# Mutations in a minibinder against a carrier domain-containing protein

Our target is a carrier domain-containing protein from Streptomycetaceae, or possibly one domain of it.

Target sequence: MLTELKQHVARRLGLTPEEVFDGRPLSAVLVASPTAINSIDLLDAFAGALADTGFDDDVELPTMTLDHTAEDVVQALGRQLAPTAS

Starting binder: NLSPEEKRKEYLKFFKEIILYLKESAEEMKRKYEEVLSRPDASKEEIEKYKFLFHFPDDVIDFINRKIKSGEVDDSQAKRTVLIHRYLLRQIQ

Folding the sequences together gives this model.
């Protein structure tokens, strides 16, 4: 489940999963992405990946800063997607 | 049940409506960011939170215009826009 989510995030950012989820901050991912221009594009990439994996209105984007990593965001989403939450 | 054509028409209405809501919310967020920066006791976490969203009104307009221009106006885009709007509202609170 999270692997599929990461693949969709990376695809929407025009990067490989290894480039997105390598421990660098979201500010560096934003600079590296050929598709993302600003922070709203980061939010859209994560929102789009959720839609691609078939999740609905029960999931919300976690609070994030440019110092967080993409892994931090996916882990926060994974906590919402736990079996007891769905 | 809505036909595909009816769904497309509803999505276009949704985009027009959401632009105004996001712009108003983002302008309030920008004012809050400026207020936080003027306070000597503002925390670094508080500053960084709003820094992520700095310029958000212009960024939202640009984002929506790019999606309209690209032709990505469908049920998936509507869901993504709702998620983004709820994110913004949580940050304002």

All structures here, and all effects on binding, are computed rather than measured.

## Glutamine 91 to isoleucine

With the starting binder as our reference, we change glutamine 91 to isoleucine. The glutamine, on helix 3, hydrogen-bonds to the target's Thr63.

This mutation is expected to hurt, so we leave it behind. The mutant cannot be placed reliably on the target, which leaves us no new contacts to explain why.

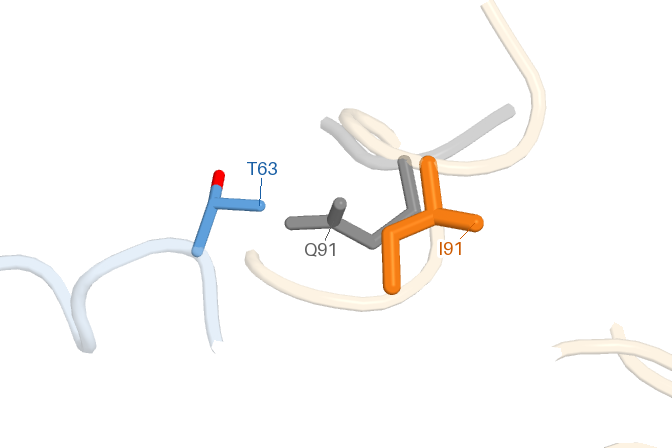
Glutamine 91 (gray) to isoleucine (orange), with the target's Thr63 (blue). The close-ups each come from a single predicted structure, whose polar contacts are dashed; the description keeps to bonds found in a majority of the models.

## Arginine 86 to glycine

On the same helix, consider arginine 86 to glycine. The arginine only grazes the target's Val59 and Glu60.

Predicted binding hardly moves, and the reference stands. Glycine makes no lasting contact, and the binder's Phe52 loses some packing. Apparently Arg86 contributes little in this design.

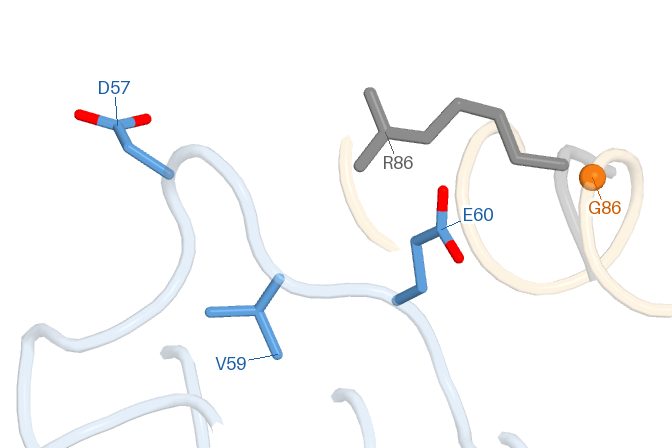
Arginine 86 to glycine, with target residues Asp57, Val59 and Glu60.

## Arginine 80 to phenylalanine

Now take arginine 80 to phenylalanine, also on helix 3. The arginine lies against the target's Asp44, Ala47 and Gly48 and forms a salt bridge with Asp44, although the target's positive Arg12 is close by.

The modelled interface deteriorates, and we keep arginine. No trustworthy arrangement of the complex emerges, so we can only suspect that the missing salt bridge matters.

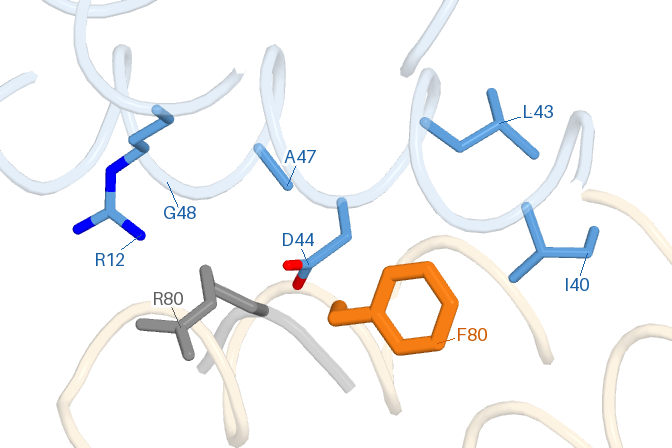
Arginine 80 to phenylalanine, with target residues including Arg12, Asp44 and Ala47.

## Leucine 83 to lysine

One turn along, we change leucine 83 to lysine. The leucine rests against the target's Ala47.

This is predicted to stabilize the complex, and the mutant becomes our reference. Lys83 keeps that contact, reaches the target's Leu61 and hydrogen-bonds to its backbone at Val59. The binder's Gln77 also gains a hydrogen bond to target Asp44. A longer, flexible side chain probably reaches the target's loop more easily.

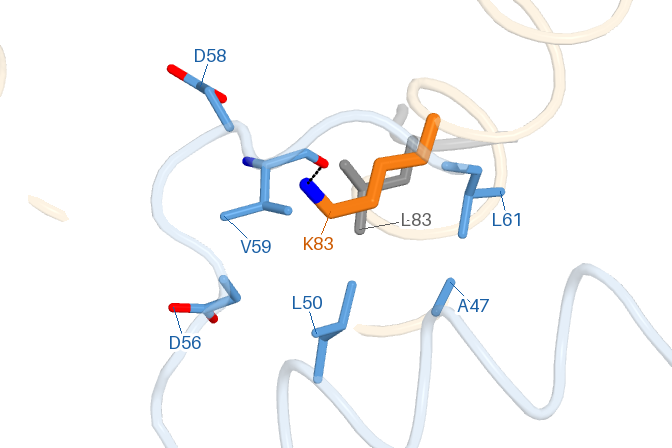
Leucine 83 to lysine, with target residues including Ala47, Val59 and Leu61.

## Arginine 66 to methionine and isoleucine 84 to valine

Here we combine arginine 66 to methionine with isoleucine 84 to valine. Arg66, on helix 2, touches the target's Ile37 and pairs with its Asp41. Ile84, on helix 3, meets the target's Ile40, Leu43 and Asp44.

Together they are expected to hurt, and neither stays. Met66 has no steady partner, while Val84 holds only Leu43. The lost salt bridge, the reduced packing or both could be responsible.

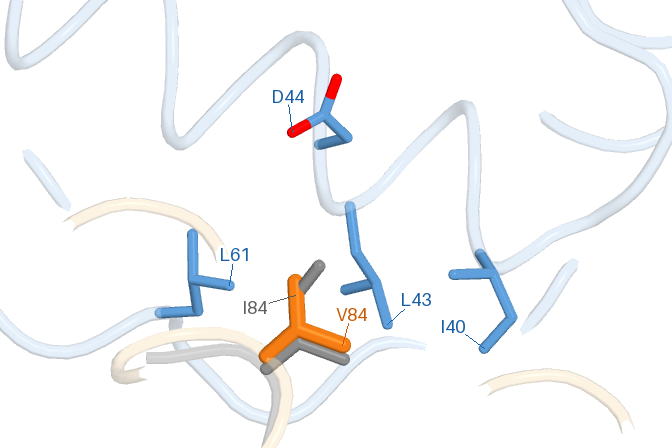
Isoleucine 84 to valine, with target residues Ile40, Leu43, Asp44 and Leu61.

## Arginine 90 to histidine

What about arginine 90 to histidine? Near the end of helix 3, the arginine forms a salt bridge with the target's Glu60 and a hydrogen bond to its Leu61 backbone.

The modelled interface is about as good as before, so the reference holds. Histidine keeps neither interaction, while the binder's Lys83 picks up target Asp56. Those arginine contacts may be less valuable than they look.

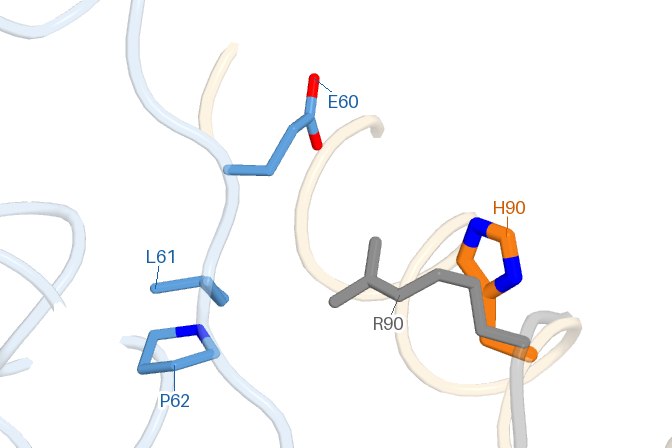
Arginine 90 to histidine, with target residues Glu60, Leu61 and Pro62.

## Lysine 83 to methionine

Next comes lysine 83 to methionine. Recall that the lysine touches the target's Ala47 and Leu61 and bonds to its Val59 backbone.

The prediction is essentially unchanged, and lysine stays. Methionine preserves both packing contacts without the hydrogen bond, and the bond from binder Gln77 disappears too. This suggests that reaching Leu61 matters more than charge or either bond.

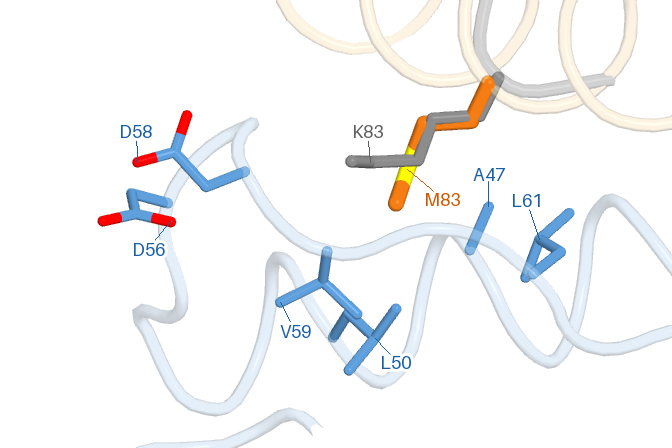
Lysine 83 to methionine, with target residues including Ala47, Val59 and Leu61.

## Lysine 79 to arginine

Earlier in helix 3, we change lysine 79 to arginine. The lysine makes a salt bridge with the target's Asp56.

This is expected neither to help nor to hurt, so we do not adopt it. Arginine pairs with the target's Asp57 instead, presumably an even trade along this acidic loop.

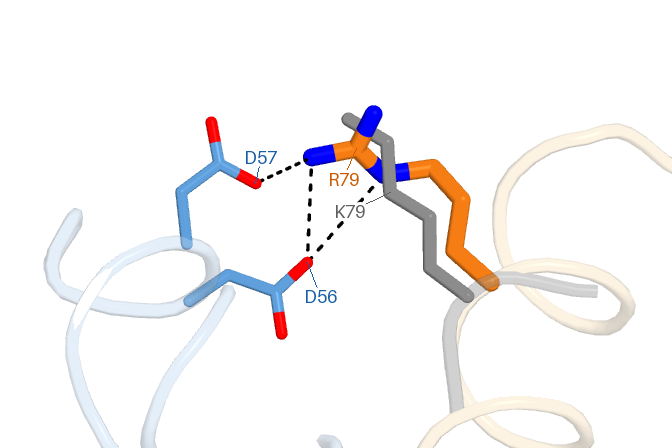
Lysine 79 to arginine, with target residues Asp56 and Asp57.

## Valine 60 to methionine and tyrosine 87 to leucine

This mutant joins valine 60 to methionine, on helix 2, with tyrosine 87 to leucine, on helix 3. The valine touches the target's Ile40. The tyrosine lies against target Leu43, Leu61, Pro62 and Thr63, and hydrogen-bonds to the backbone of target Met64.

The modelled interface improves greatly, and both mutations enter the reference. Met60 still meets Ile40, and Leu87 retains Leu43, Leu61 and Thr63. Elsewhere, the binder's Glu48 settles against target Thr65 and Asp67. The new side chains may fit the hydrophobic surface more comfortably, but we cannot divide the credit between them.

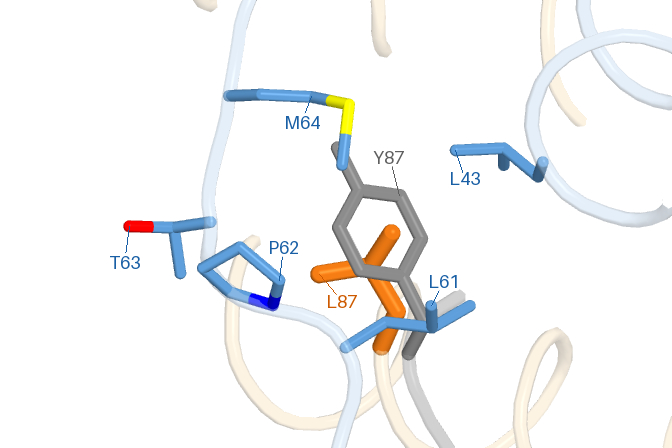
Tyrosine 87 to leucine, with target residues including Leu43, Leu61 and Thr63.

## Glutamate 48 to arginine and arginine 90 to methionine

Now we pair glutamate 48 to arginine with arginine 90 to methionine. Glu48, on helix 2, touches the target's Thr65 and Asp67, while Arg90 engages the target's Glu60 and Leu61 backbone.

The pair is predicted to destabilize the complex, and we discard it. Arg48 gains a salt bridge to Asp67, but Met90 disengages and the binder's Phe52 loses target Met64 and Thr65. Since histidine at 90 is tolerated without contacts, the disturbed packing may matter, though neither mutation is tested alone.

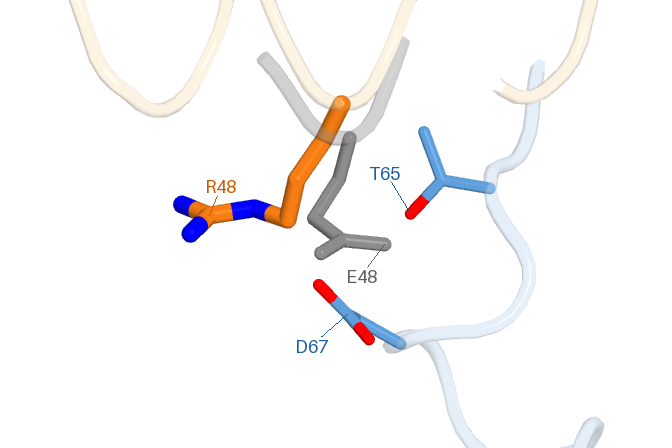
Glutamate 48 to arginine, with target residues Thr65 and Asp67.

## Arginine 80 to methionine

Let's look at arginine 80 to methionine. In this reference, the arginine pairs with the target's Asp44 and touches its Ala47, still near its Arg12.

The modelled interface deteriorates, so arginine remains. Methionine contacts target Ala47 and Gly48 but cannot form the salt bridge. As with phenylalanine, removing the charge seems to cost more than any relief from repulsion returns.

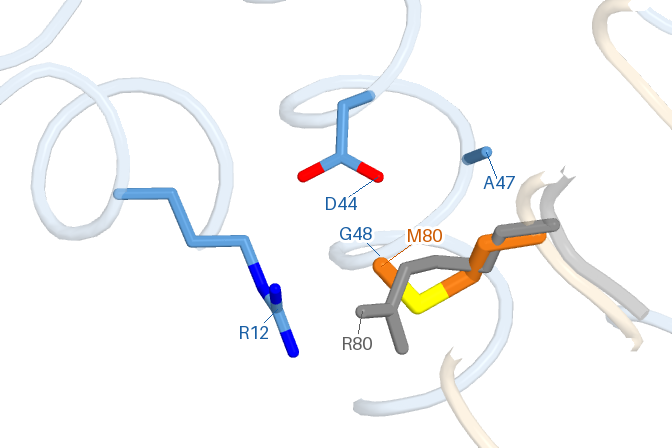
Arginine 80 to methionine, with target residues Arg12, Asp44, Ala47 and Gly48.

## Glutamine 91 to methionine

We turn to glutamine 91 to methionine. The glutamine now rests on the target's Thr63 and hydrogen-bonds to its Met64 backbone.

This mutation is expected to help, and we carry it forward. Methionine keeps the Thr63 contact without the bond. Perhaps a flexible nonpolar chain fits where branched isoleucine does not, although the two are tested in different references.

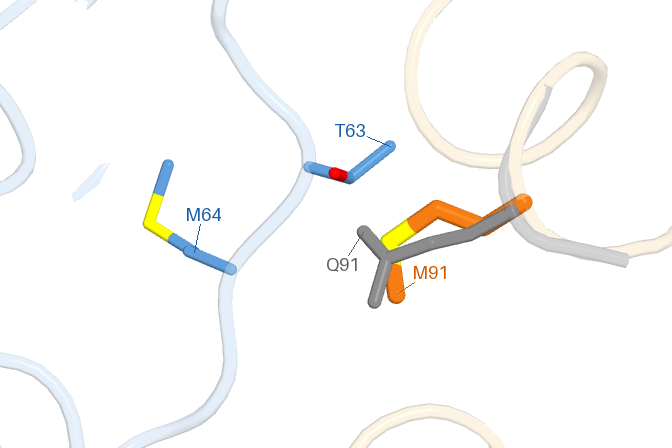
Glutamine 91 to methionine, with target residues Thr63 and Met64.

## Aspartate 75 to glutamate

Early in helix 3, we change aspartate 75 to glutamate. The aspartate has no persistent contact with the target.

Predicted stability stays about level, and the reference is unchanged. Glutamate finds no partner either, so the same charge on a longer chain probably makes little difference here.

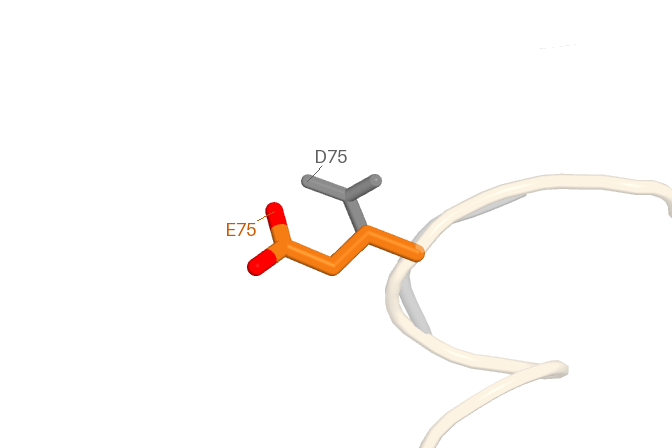
Aspartate 75 to glutamate, with no target residue near enough to draw.

## Leucine 88 to phenylalanine

Consider leucine 88 to phenylalanine, on helix 3. This leucine also lacks a steady partner on the target.

The modelled interface improves, giving us a new reference. Yet Phe88 makes no lasting target contact either. The binder's Asp59 gains target Ile40, while its Phe52 loses target Met64. The effect may be indirect, and the contacts do not explain it.

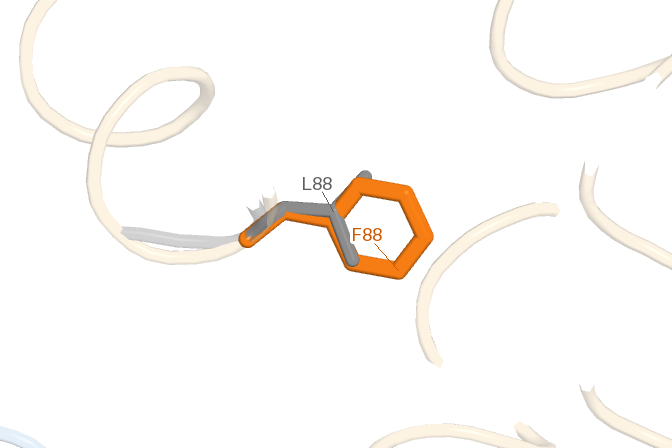
Leucine 88 to phenylalanine, with no target residue close enough to show.

## Serine 38 to alanine and methionine 60 to phenylalanine

Here serine 38 to alanine accompanies methionine 60 to phenylalanine. The serine, on helix 1, has no regular target contact, while the methionine touches the target's Ile40.

The combination is predicted to be roughly neutral, and we keep neither. Ala38 stays uninvolved and Phe60 still meets Ile40, suggesting that one large hydrophobic group can replace another.

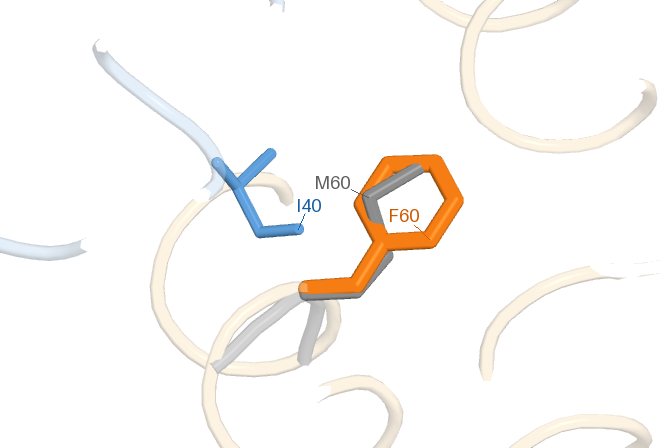
Methionine 60 to phenylalanine, with the target's Ile40.

## Lysine 49 to glutamate

On helix 2, lysine 49 to glutamate reverses a charge. The lysine just brushes the target's Thr65.

Little changes in expected binding, so the reference stands. Glutamate brushes the same residue, and charge seems unimportant at this edge of the interface.

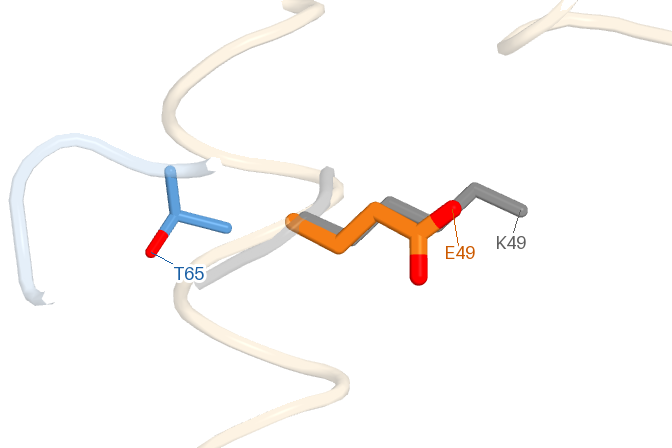
Lysine 49 to glutamate, with the target's Thr65.

## Methionine 60 to phenylalanine

Now we take methionine 60 to phenylalanine by itself, where methionine lies against the target's Ile40.

The modelled interface holds about steady, and methionine stays. The ring keeps the Ile40 contact, and binder Phe52 regains target Met64. An aromatic side chain apparently offers no clear advantage here.

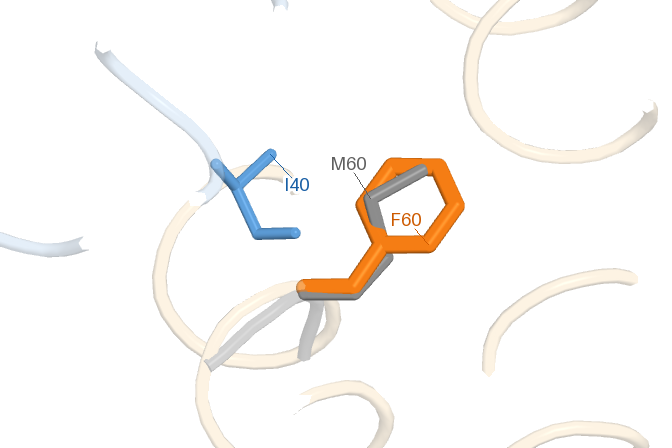
Methionine 60 to phenylalanine, beside target residue Ile40.

## The resulting design and what the target favors

Our best design overall carries valine 60 to methionine, leucine 83 to lysine, tyrosine 87 to leucine, leucine 88 to phenylalanine and glutamine 91 to methionine. It is predicted to bind far better than the start, and its interface is modelled with confidence.

Final binder: NLSPEEKRKEYLKFFKEIILYLKESAEEMKRKYEEVLSRPDASKEEIEKYKFLFHFPDDMIDFINRKIKSGEVDDSQAKRTVKIHRLFLRMIQ

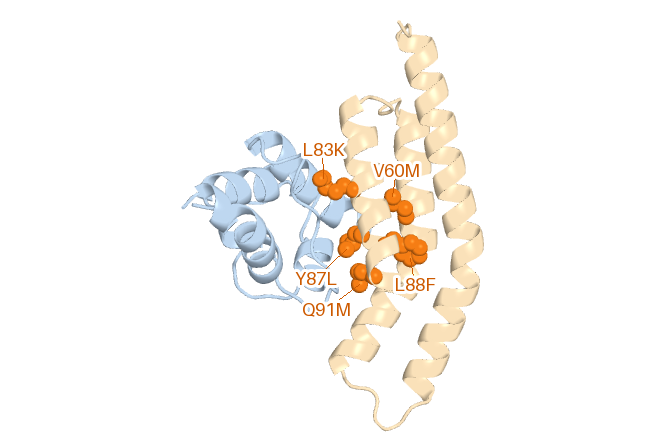
The whole complex, with the target pale blue, the binder pale orange and side chains that differ from the start as orange spheres.

So what do the predictions favor? First, a hydrophobic face across helices 2 and 3. The binder's Phe56, Met60, Phe63 and Ile84 cover the target's Ile40 and Leu43, while its Phe52, Leu87 and Met91 follow the target loop from Leu61 to Leu66. Binder position 60 accepts methionine or phenylalanine, and 83 favors a long chain, lysine or methionine, that reaches target Leu61. Phenylalanine is preferred at 88, for unclear reasons.

Second, they favor positive charges facing the target's acidic helix, most clearly binder Arg80 against Asp44, and possibly Arg66 against Asp41. Binder positions 49, 75, 79, 86 and 90 each tolerate the single mutation tried there.

The predictions argue against nonpolar replacements for Arg80, against isoleucine at 91, and against removing Arg66 while shortening Ile84. Nor do they reward a new salt bridge at binder position 48 when it comes with the loss of Arg90 and thinner packing at Phe52.